The starting design is a 124-residue nanobody that sits with all three CDR loops against an acidic patch of its target, an SRPBCC family protein from Micrococcaceae. All structures and binding outcomes here are computed predictions, not laboratory measurements.

Target sequence: MHRRVEVHGAVSPEVAWTRYERFDAWPGWAPHIRRVEADGEVIHPGARGTVHGPAGLRVPFRIDSVDPARCTWSWTVWVPGSRLILFHDLAAEGTGTRAGVDLDGPAALVAPYAPFTRWPLRRLVRPAGD

Starting design: QVQLVESGGGMVQPGGSLRLSCAASGFTFSNYGMAWVRRAPGKGPEWVSTIRAVGNTTYYADSVKGRFTISRDNAKNTLYLQMNSLKPEDTALYYCARGSGISGFRSLDGLDYWGQGTQVTVSS

In silico complex, binder last:
Amino acid sequence: MHRRVEVHGAVSPEVAWTRYERFDAWPGWAPHIRRVEADGEVIHPGARGTVHGPAGLRVPFRIDSVDPARCTWSWTVWVPGSRLILFHDLAAEGTGTRAGVDLDGPAALVAPYAPFTRWPLRRLVRPAGD
Amino acid sequence: QVQLVESGGGMVQPGGSLRLSCAASGFTFSNYGMAWVRRAPGKGPEWVSTIRAVGNTTYYADSVKGRFTISRDNAKNTLYLQMNSLKPEDTALYYCARGSGISGFRSLDGLDYWGQGTQVTVSS
Repeated sequence: MHRRVEVHGAVSPEVAWTRYERFDAWPGWAPHIRRVEADGEVIHPGARGTVHGPAGLRVPFRIDSVDPARCTWSWTVWVPGSRLILFHDLAAEGTGTRAGVDLDGPAALVAPYAPFTRWPLRRLVRPAGD
Repeated sequence: QVQLVESGGGMVQPGGSLRLSCAASGFTFSNYGMAWVRRAPGKGPEWVSTIRAVGNTTYYADSVKGRFTISRDNAKNTLYLQMNSLKPEDTALYYCARGSGISGFRSLDGLDYWGQGTQVTVSS
């Protein structure tokens, strides 16, 4: 199953990109991420790690691609017996940013998770302190 | 393969200054935090300073705050430690080390690769 989600927010693409590229920034815009263990401090192809969620949930991941010039990156996350592939993009929209994510994986994962992604994406592109 | 090569050590008088360098190779330097660690004669390793991969965020052990300055040049794959107002208790073998991830900013636990060290001796 493939699904796309898009949101718009007031921060610039450069600010939103900084929030994506720094692993330790992820809990700040994605509250369902409690902490991240990862190879290095900045997303890069082949970097592996673990996202720690609520109730002790642990989600292994691998960064697959990173293109800072186009503001795109992708990663694979593993859940028991399955995986999800996410492709992120940012584009300037007025004085702010359109943030998109494409989700690819089993329908049992993609269908319920796609609408949920609006929440962290809106936080990704909103001003600090809002 | 990861290599870290320290240089710039030597003998100085108390109150003197030294600048240490660490040449990094075998990895994408700009993706990783870096640290200085020292080992005084007869003692275990002591964390000295850390610099994060992105931005100018730096951390110092209390014993060196205000005297030492960590910096990096990502274009040259080089880590630096400017040591001013040196004291005899700063005498140690100084190691360059790579942070393995986003934790251990103020400790030894997050350091996965270490250089061979450069000797700093502060004596009259």

Numbering is sequential along each chain, not by an antibody scheme. In the binder's CDR1, Asn31 makes a backbone hydrogen bond with target Glu41, and Tyr32 lies against target Asp39 and Gly40. In CDR2, Arg52 and Ala53 also engage Glu41, while Val54 rests on target Arg22. In CDR3, Ser100 bonds to Gly40, and Ile102 reaches target Val36. Every mutation below is in the binder.

Problem: Trial 1 combines Asn31→Gln, Tyr32→Leu and Ser100→Asn. The old residues hydrogen-bond to target Glu41, Asp39 and Gly40, respectively. How does this variant stack up against the starting design?

Solution: Far behind it in predicted binding. No reliable pose emerges, and the blame cannot be assigned to one mutation.

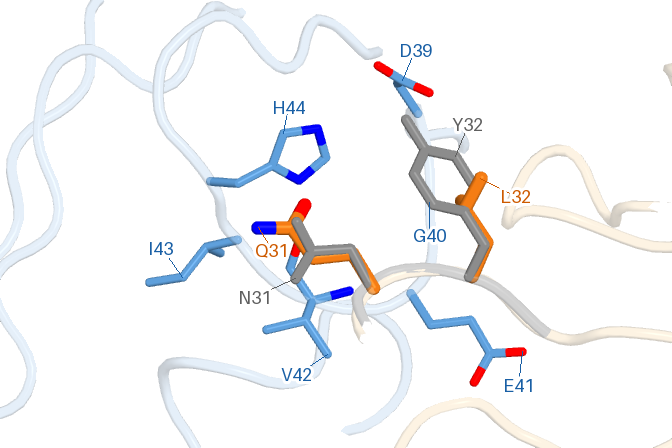
Asn31→Gln and Tyr32→Leu are laid onto the earlier pose, with old side chains gray, new ones orange and target Asp39 through His44 blue. Dashes in these pictures mark polar contacts in a single prediction; a bond that most other predictions lack is treated as absent in the text.

Problem: Trial 2 makes Gly33→Lys, Val54→Trp and Ile102→Arg. Gly33 grazes target Glu41, Val54 touches target Arg22, and Ile102 packs against target Asp24, Val36 and Glu41. Do these mutations weaken binding?

Solution: No, predicted binding looks unaffected, and the starting design stays. Lys33 gains a backbone hydrogen bond to Glu41, and Trp54 spreads over target Arg22, Glu41 and Val42, but Arg102 only brushes the surface. CDR3 trades its backbone bond with target Gly40 for one with target Ala38. Gains and losses may cancel.

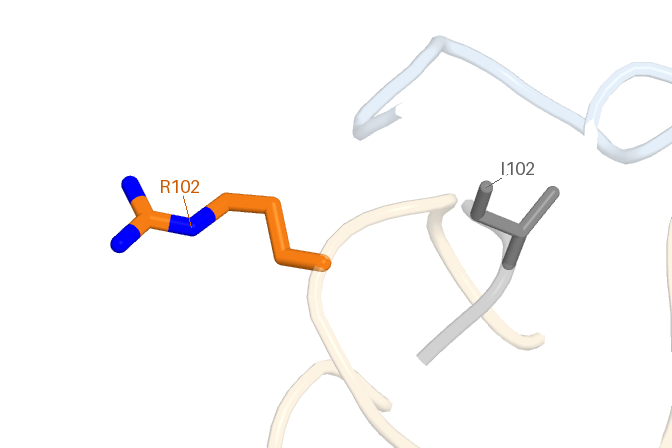
Ile102→Arg is shown with the old binder laid onto the new pose and no target residue near enough to draw.

Problem: Trial 3 is Tyr32→Phe. The tyrosine lies on target Asp39 and Gly40 and hydrogen-bonds to Asp39. Would this mutation be worth keeping?

Solution: No, predicted binding declines sharply, and the binder's placement becomes uncertain. Phenylalanine keeps the ring and lacks only the hydroxyl, which suggests that this polar group matters.

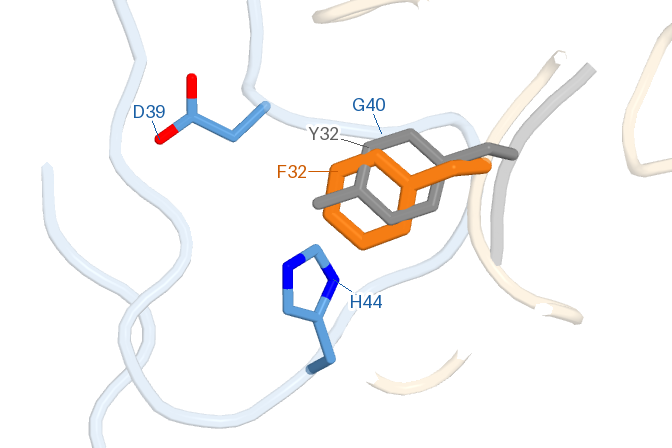
Tyr32→Phe appears beside target Asp39, Gly40 and His44.

Problem: Trial 4 is Asn31→Lys. The asparagine pairs backbones with target Glu41 and leans on target His44. Is this an upgrade or a downgrade?

Solution: A large predicted downgrade, with no dependable pose. Although the patch is acidic, a long, positive side chain may fit poorly beside His44.

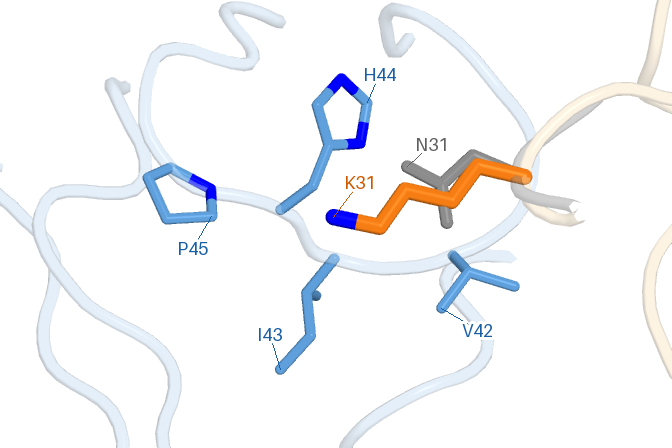
Asn31→Lys is laid onto the earlier pose near target Val42 through Pro45.

Problem: Trial 5 pairs Asn31→Thr with Ser100→Lys. The old residues bond backbone to backbone with target Glu41 and Gly40, respectively. What is the call: keep, cut or indifferent?

Solution: Keep; predicted binding improves, and both mutations carry forward. Both backbone bonds survive, while Thr31 adds packing on target Val42 and a hydrogen bond to target His44. Binder Val54 gains a backbone bond to Glu41, though Tyr32 loses its bond to target Asp39. Threonine's methyl and hydroxyl plausibly suit its neighbors, but this trial isolates neither mutation.

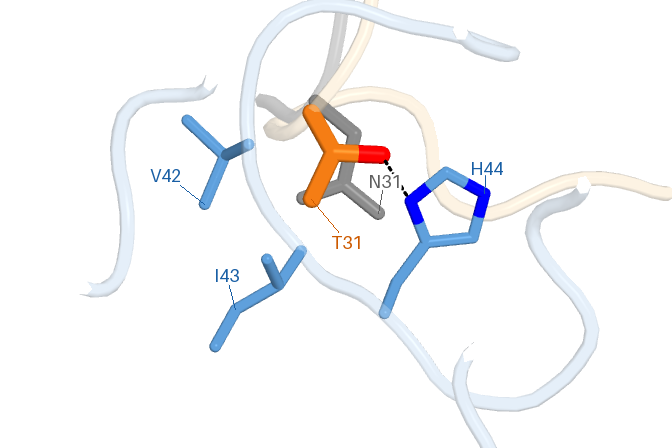
Asn31→Thr is shown with target Val42, Ile43 and His44.

Problem: Trial 6 is Gly101→Phe in CDR3, where glycine skims target Ala38, Gly40 and Glu41. Does it weaken binding?

Solution: Yes, it is predicted to. Phe101 packs broadly, including on target Phe23 and Asp24, and bonds to Ala38's backbone, but binder Ile102 loses contact with Phe23 and Asp24. Binder Lys100 swaps its Gly40 backbone bond for a salt bridge with target Asp39. The ring seems to displace better contacts than it supplies.

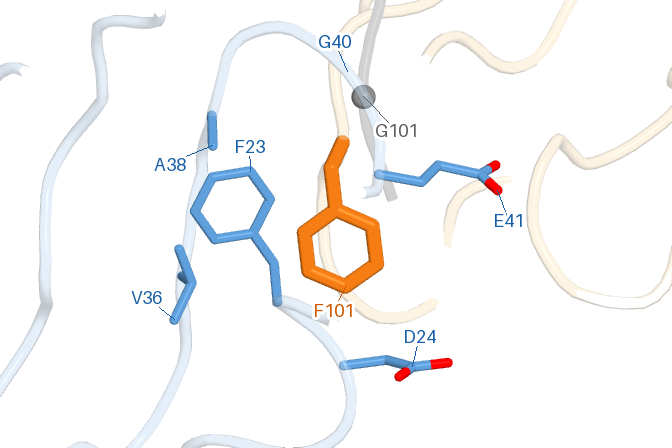
Gly101→Phe appears among target Phe23, Asp24, Val36, Ala38, Gly40 and Glu41.

Problem: Trial 7 combines Thr31→Asn, Gly55→Glu and Lys100→Arg. Thr31 engages target Glu41, Val42 and His44, Gly55 in CDR2 has no stable contact, and Lys100 bonds to target Gly40. Does the binder attach better afterward?

Solution: Yes, it is predicted to attach better, and this becomes the best design so far. Glu55 forms a salt bridge with target Arg22, Arg100 keeps the backbone bond, and Asn31 gives up threonine's extra contacts. The new charge pair is a plausible contributor, though it is not tested alone.

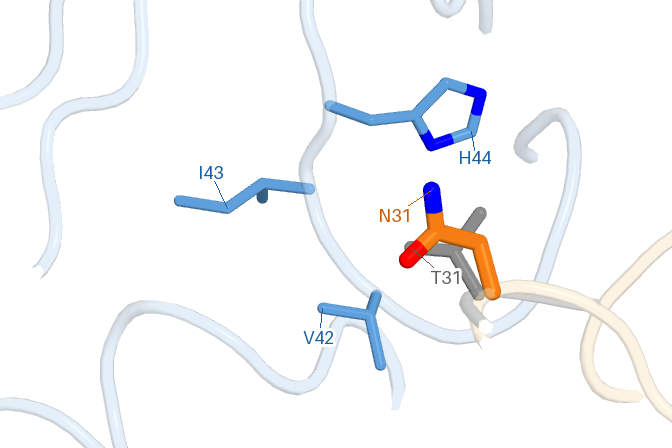
Thr31→Asn is shown with target Val42, Ile43 and His44.

Problem: Trial 8 makes Arg52→Asp, Arg100→Met and Ile102→Leu. Arg52 forms salt bridges with target Asp24 and Glu41, Arg100 bonds to target Gly40, and Ile102 nestles against target Phe23, Asp24, Val36 and Glu41. How does the variant compare with the best design so far?

Solution: Far behind it in predicted binding, without a trustworthy pose. Asp52 would face two like charges, a likely penalty, although the other mutations may contribute.

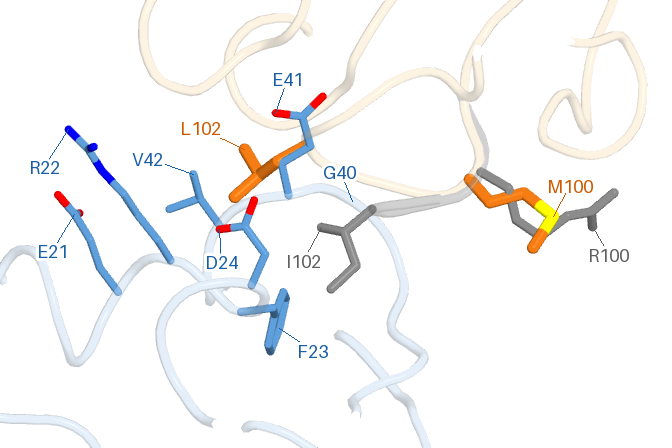
Ile102→Leu and Arg100→Met are laid onto the earlier pose near target Phe23, Asp24, Gly40 and Glu41.

Problem: Trial 9 pairs Gly99→Leu with Ile102→Ala in CDR3. Gly99 has no lasting contact, while Ile102 covers target Phe23, Asp24, Val36 and Glu41. Does the pair weaken binding?

Solution: Yes, modelled binding falls. Leu99 finds no steady partner and Ala102 reaches only Asp24 and Glu41. The lost hydrophobic packing probably outweighs a new salt bridge between binder Arg100 and target Asp39.

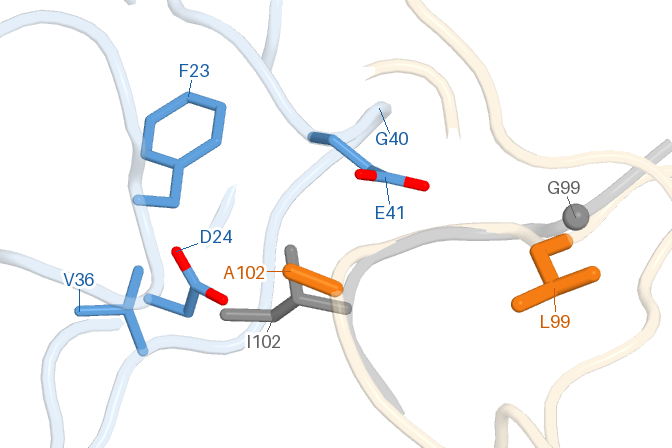
Ile102→Ala and Gly99→Leu appear with target Phe23, Asp24, Val36, Gly40 and Glu41.

Problem: Trial 10 makes Gly33→His and Arg52→Asn. Gly33 now has a backbone hydrogen bond to target Glu41, and Arg52 bridges target Asp24 and Glu41. Would these be worth adopting?

Solution: No, predicted binding drops steeply, leaving the pose unresolved. Neutral asparagine cannot form salt bridges, and histidine may crowd Glu41; either could be responsible.

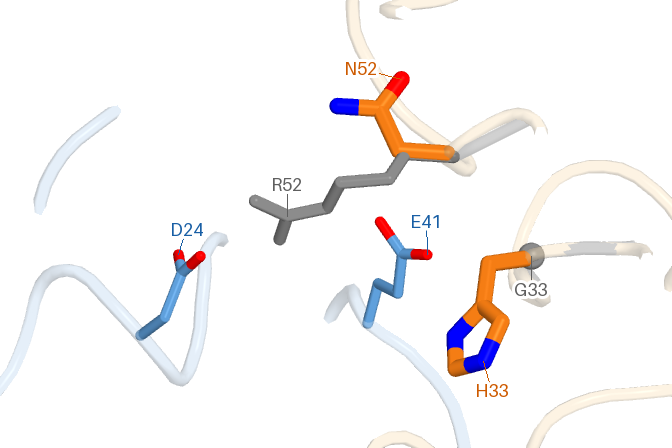
Arg52→Asn and Gly33→His are laid onto the earlier pose beside target Asp24 and Glu41.

Problem: Trial 11 is Ile102→Ala alone, shortening the side chain that meets target Phe23, Asp24, Val36 and Glu41. Upgrade or downgrade?

Solution: A large predicted downgrade, with no convincing pose. This supports a role for isoleucine's hydrophobic bulk. The contacts do not explain why the loss is milder alongside Gly99→Leu.

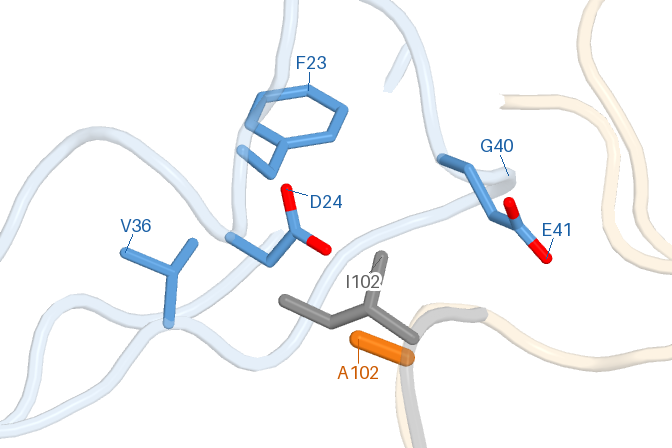
Ile102→Ala is shown with target Phe23, Asp24, Val36, Gly40 and Glu41.

Problem: Trial 12 combines Arg52→His, Ile102→Tyr and Phe105→Lys. Arg52 pairs with target Asp24 and Glu41, Ile102 touches both plus target Phe23 and Val36, and Phe105 in CDR3 grazes Glu41. Keep, cut or indifferent?

Solution: Cut; computed binding worsens greatly, and the binder cannot be placed reliably. Shorter, mostly neutral histidine is probably a poor substitute for arginine, but the three effects cannot be separated.

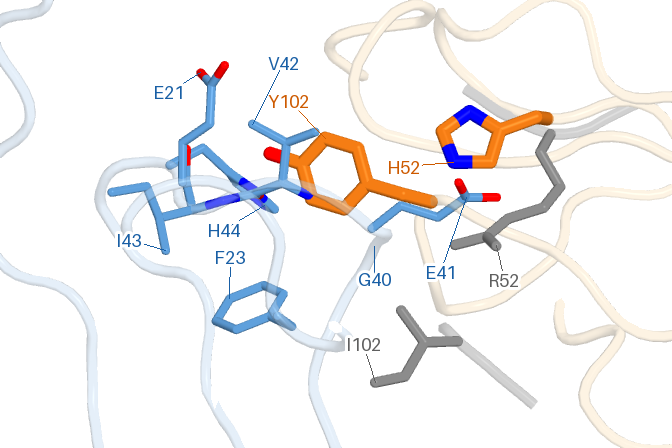
Ile102→Tyr and Arg52→His are laid onto the earlier pose near target Phe23 and Gly40 through His44.

Problem: Trial 13 is Tyr32→His. The tyrosine now rests on target Asp39, Gly40 and His44 and hydrogen-bonds to His44. Does the binder attach better with histidine?

Solution: No, it is predicted to attach far less well, in no settled pose. Together with Tyr32→Phe, this suggests that the position needs both tyrosine's reach and its hydroxyl.

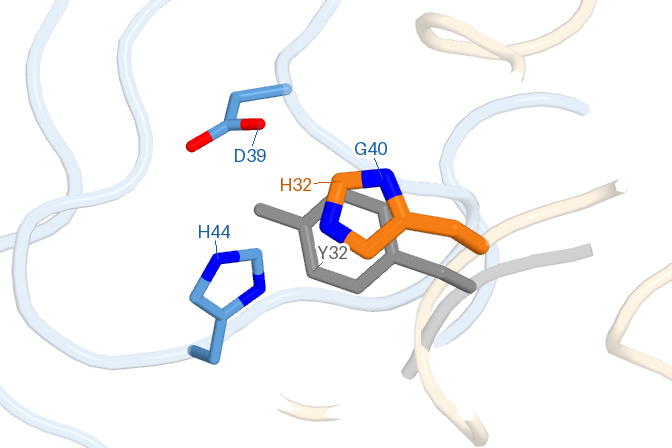
Tyr32→His appears beside target Asp39, Gly40 and His44.

Problem: Trial 14 is Asn31→Thr alone. The asparagine bonds to target Glu41's backbone and touches target His44. How does this stack up against the best design so far?

Solution: Ahead of it in predicted binding, so the mutation carries forward. Thr31 keeps the backbone bond, packs on target Val42 and hydrogen-bonds to His44, while binder Phe105 settles against Glu41. Here threonine earns the credit, probably because its compact side chain offers both nonpolar contact and a hydroxyl.

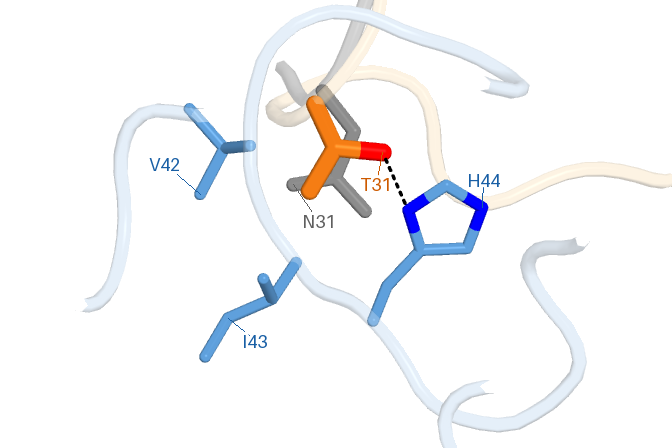
Asn31→Thr appears beside target Val42, Ile43 and His44.

Problem: Trial 15 is Ala53→His. The alanine sits against target Glu41 and bonds to it through the backbone. Does this weaken binding?

Solution: Yes, severely in the prediction, and no credible pose remains. A bulky ring may not fit so close to Glu41.

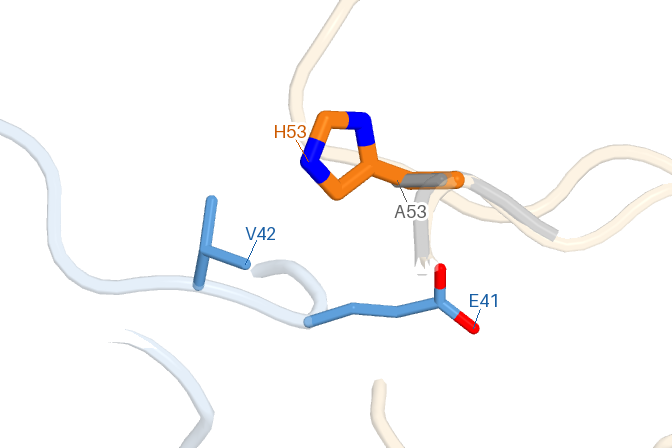
Ala53→His is shown with target Glu41 and Val42.

Problem: Trial 16 is Gly33→Asn, at a glycine whose backbone hydrogen-bonds to target Glu41. Would it be worth keeping?

Solution: No, predicted binding declines sharply. Asn33 loses the bond and scarcely meets Glu41, although binder Val54 gains contact there. The lost bond is a likelier cause than size alone, since the larger Lys33 makes it in trial 2.

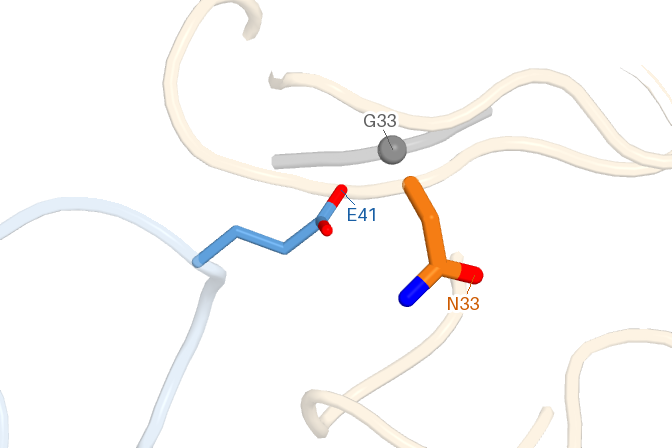
Gly33→Asn appears beside target Glu41.

Problem: Trial 17 is Gly101→Arg, at the glycine that skims target Ala38, Gly40 and Glu41. Is it an upgrade or a downgrade?

Solution: A large predicted downgrade. Arg101 makes only glancing contacts. Binder Tyr32 and Gly33 lose their bonds to target His44 and Glu41, respectively, and Ile102 leaves target Val36. As with phenylalanine, a big side chain here seems to disturb other contacts.

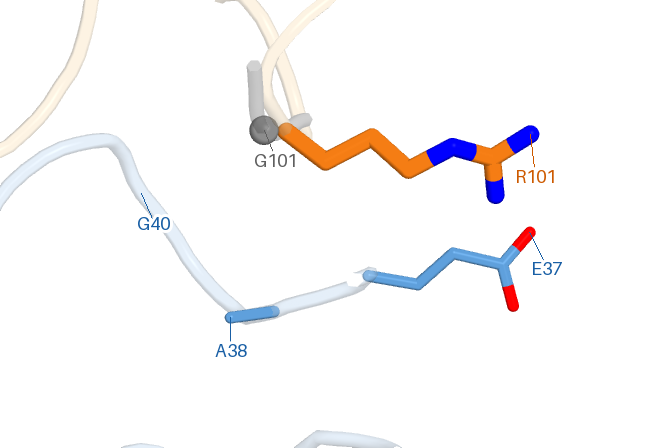
Gly101→Arg is shown with target Glu37, Ala38 and Gly40.

The best design overall comes from trial 14. It differs from the start by Asn31→Thr, Gly55→Glu and Ser100→Arg, and has far better predicted binding and a confidently modelled interface.

Final design: QVQLVESGGGMVQPGGSLRLSCAASGFTFSTYGMAWVRRAPGKGPEWVSTIRAVENTTYYADSVKGRFTISRDNAKNTLYLQMNSLKPEDTALYYCARGRGISGFRSLDGLDYWGQGTQVTVSS

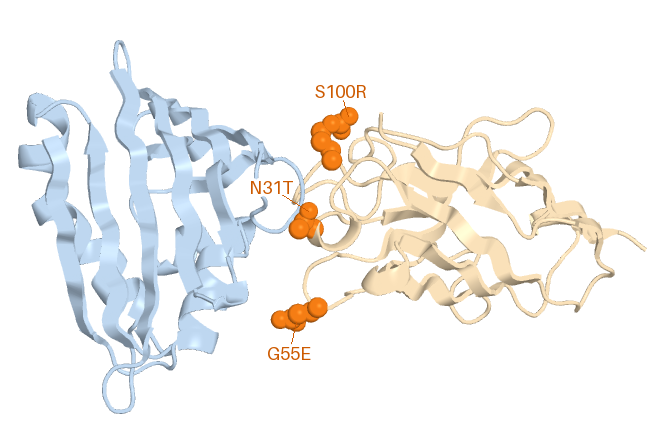
The whole final complex shows the target pale blue, the binder pale orange and the side chains that differ from the start as orange spheres.

The predictions favor a binder that surrounds target Glu41, with backbone hydrogen bonds from positions 31, 33, 53 and 54 and an arginine at 52 that bridges it and target Asp24. They favor threonine at 31 and tyrosine at 32, both bonding to target His44, and hydrophobic isoleucine at 102 against target Phe23 and Val36. Glutamate at 55 complements target Arg22, though its benefit is seen only alongside arginine at 100, a position that holds target Gly40 through its backbone.

The predictions also favor keeping Gly33, Ala53 and Gly101 in the binder, and they count against removing Tyr32's hydroxyl, trimming Ile102 or, on evidence from combined mutations, replacing Arg52. Positive charge is not enough on this acidic patch: lysine at 31 and arginine at 101 are both predicted to bind far worse.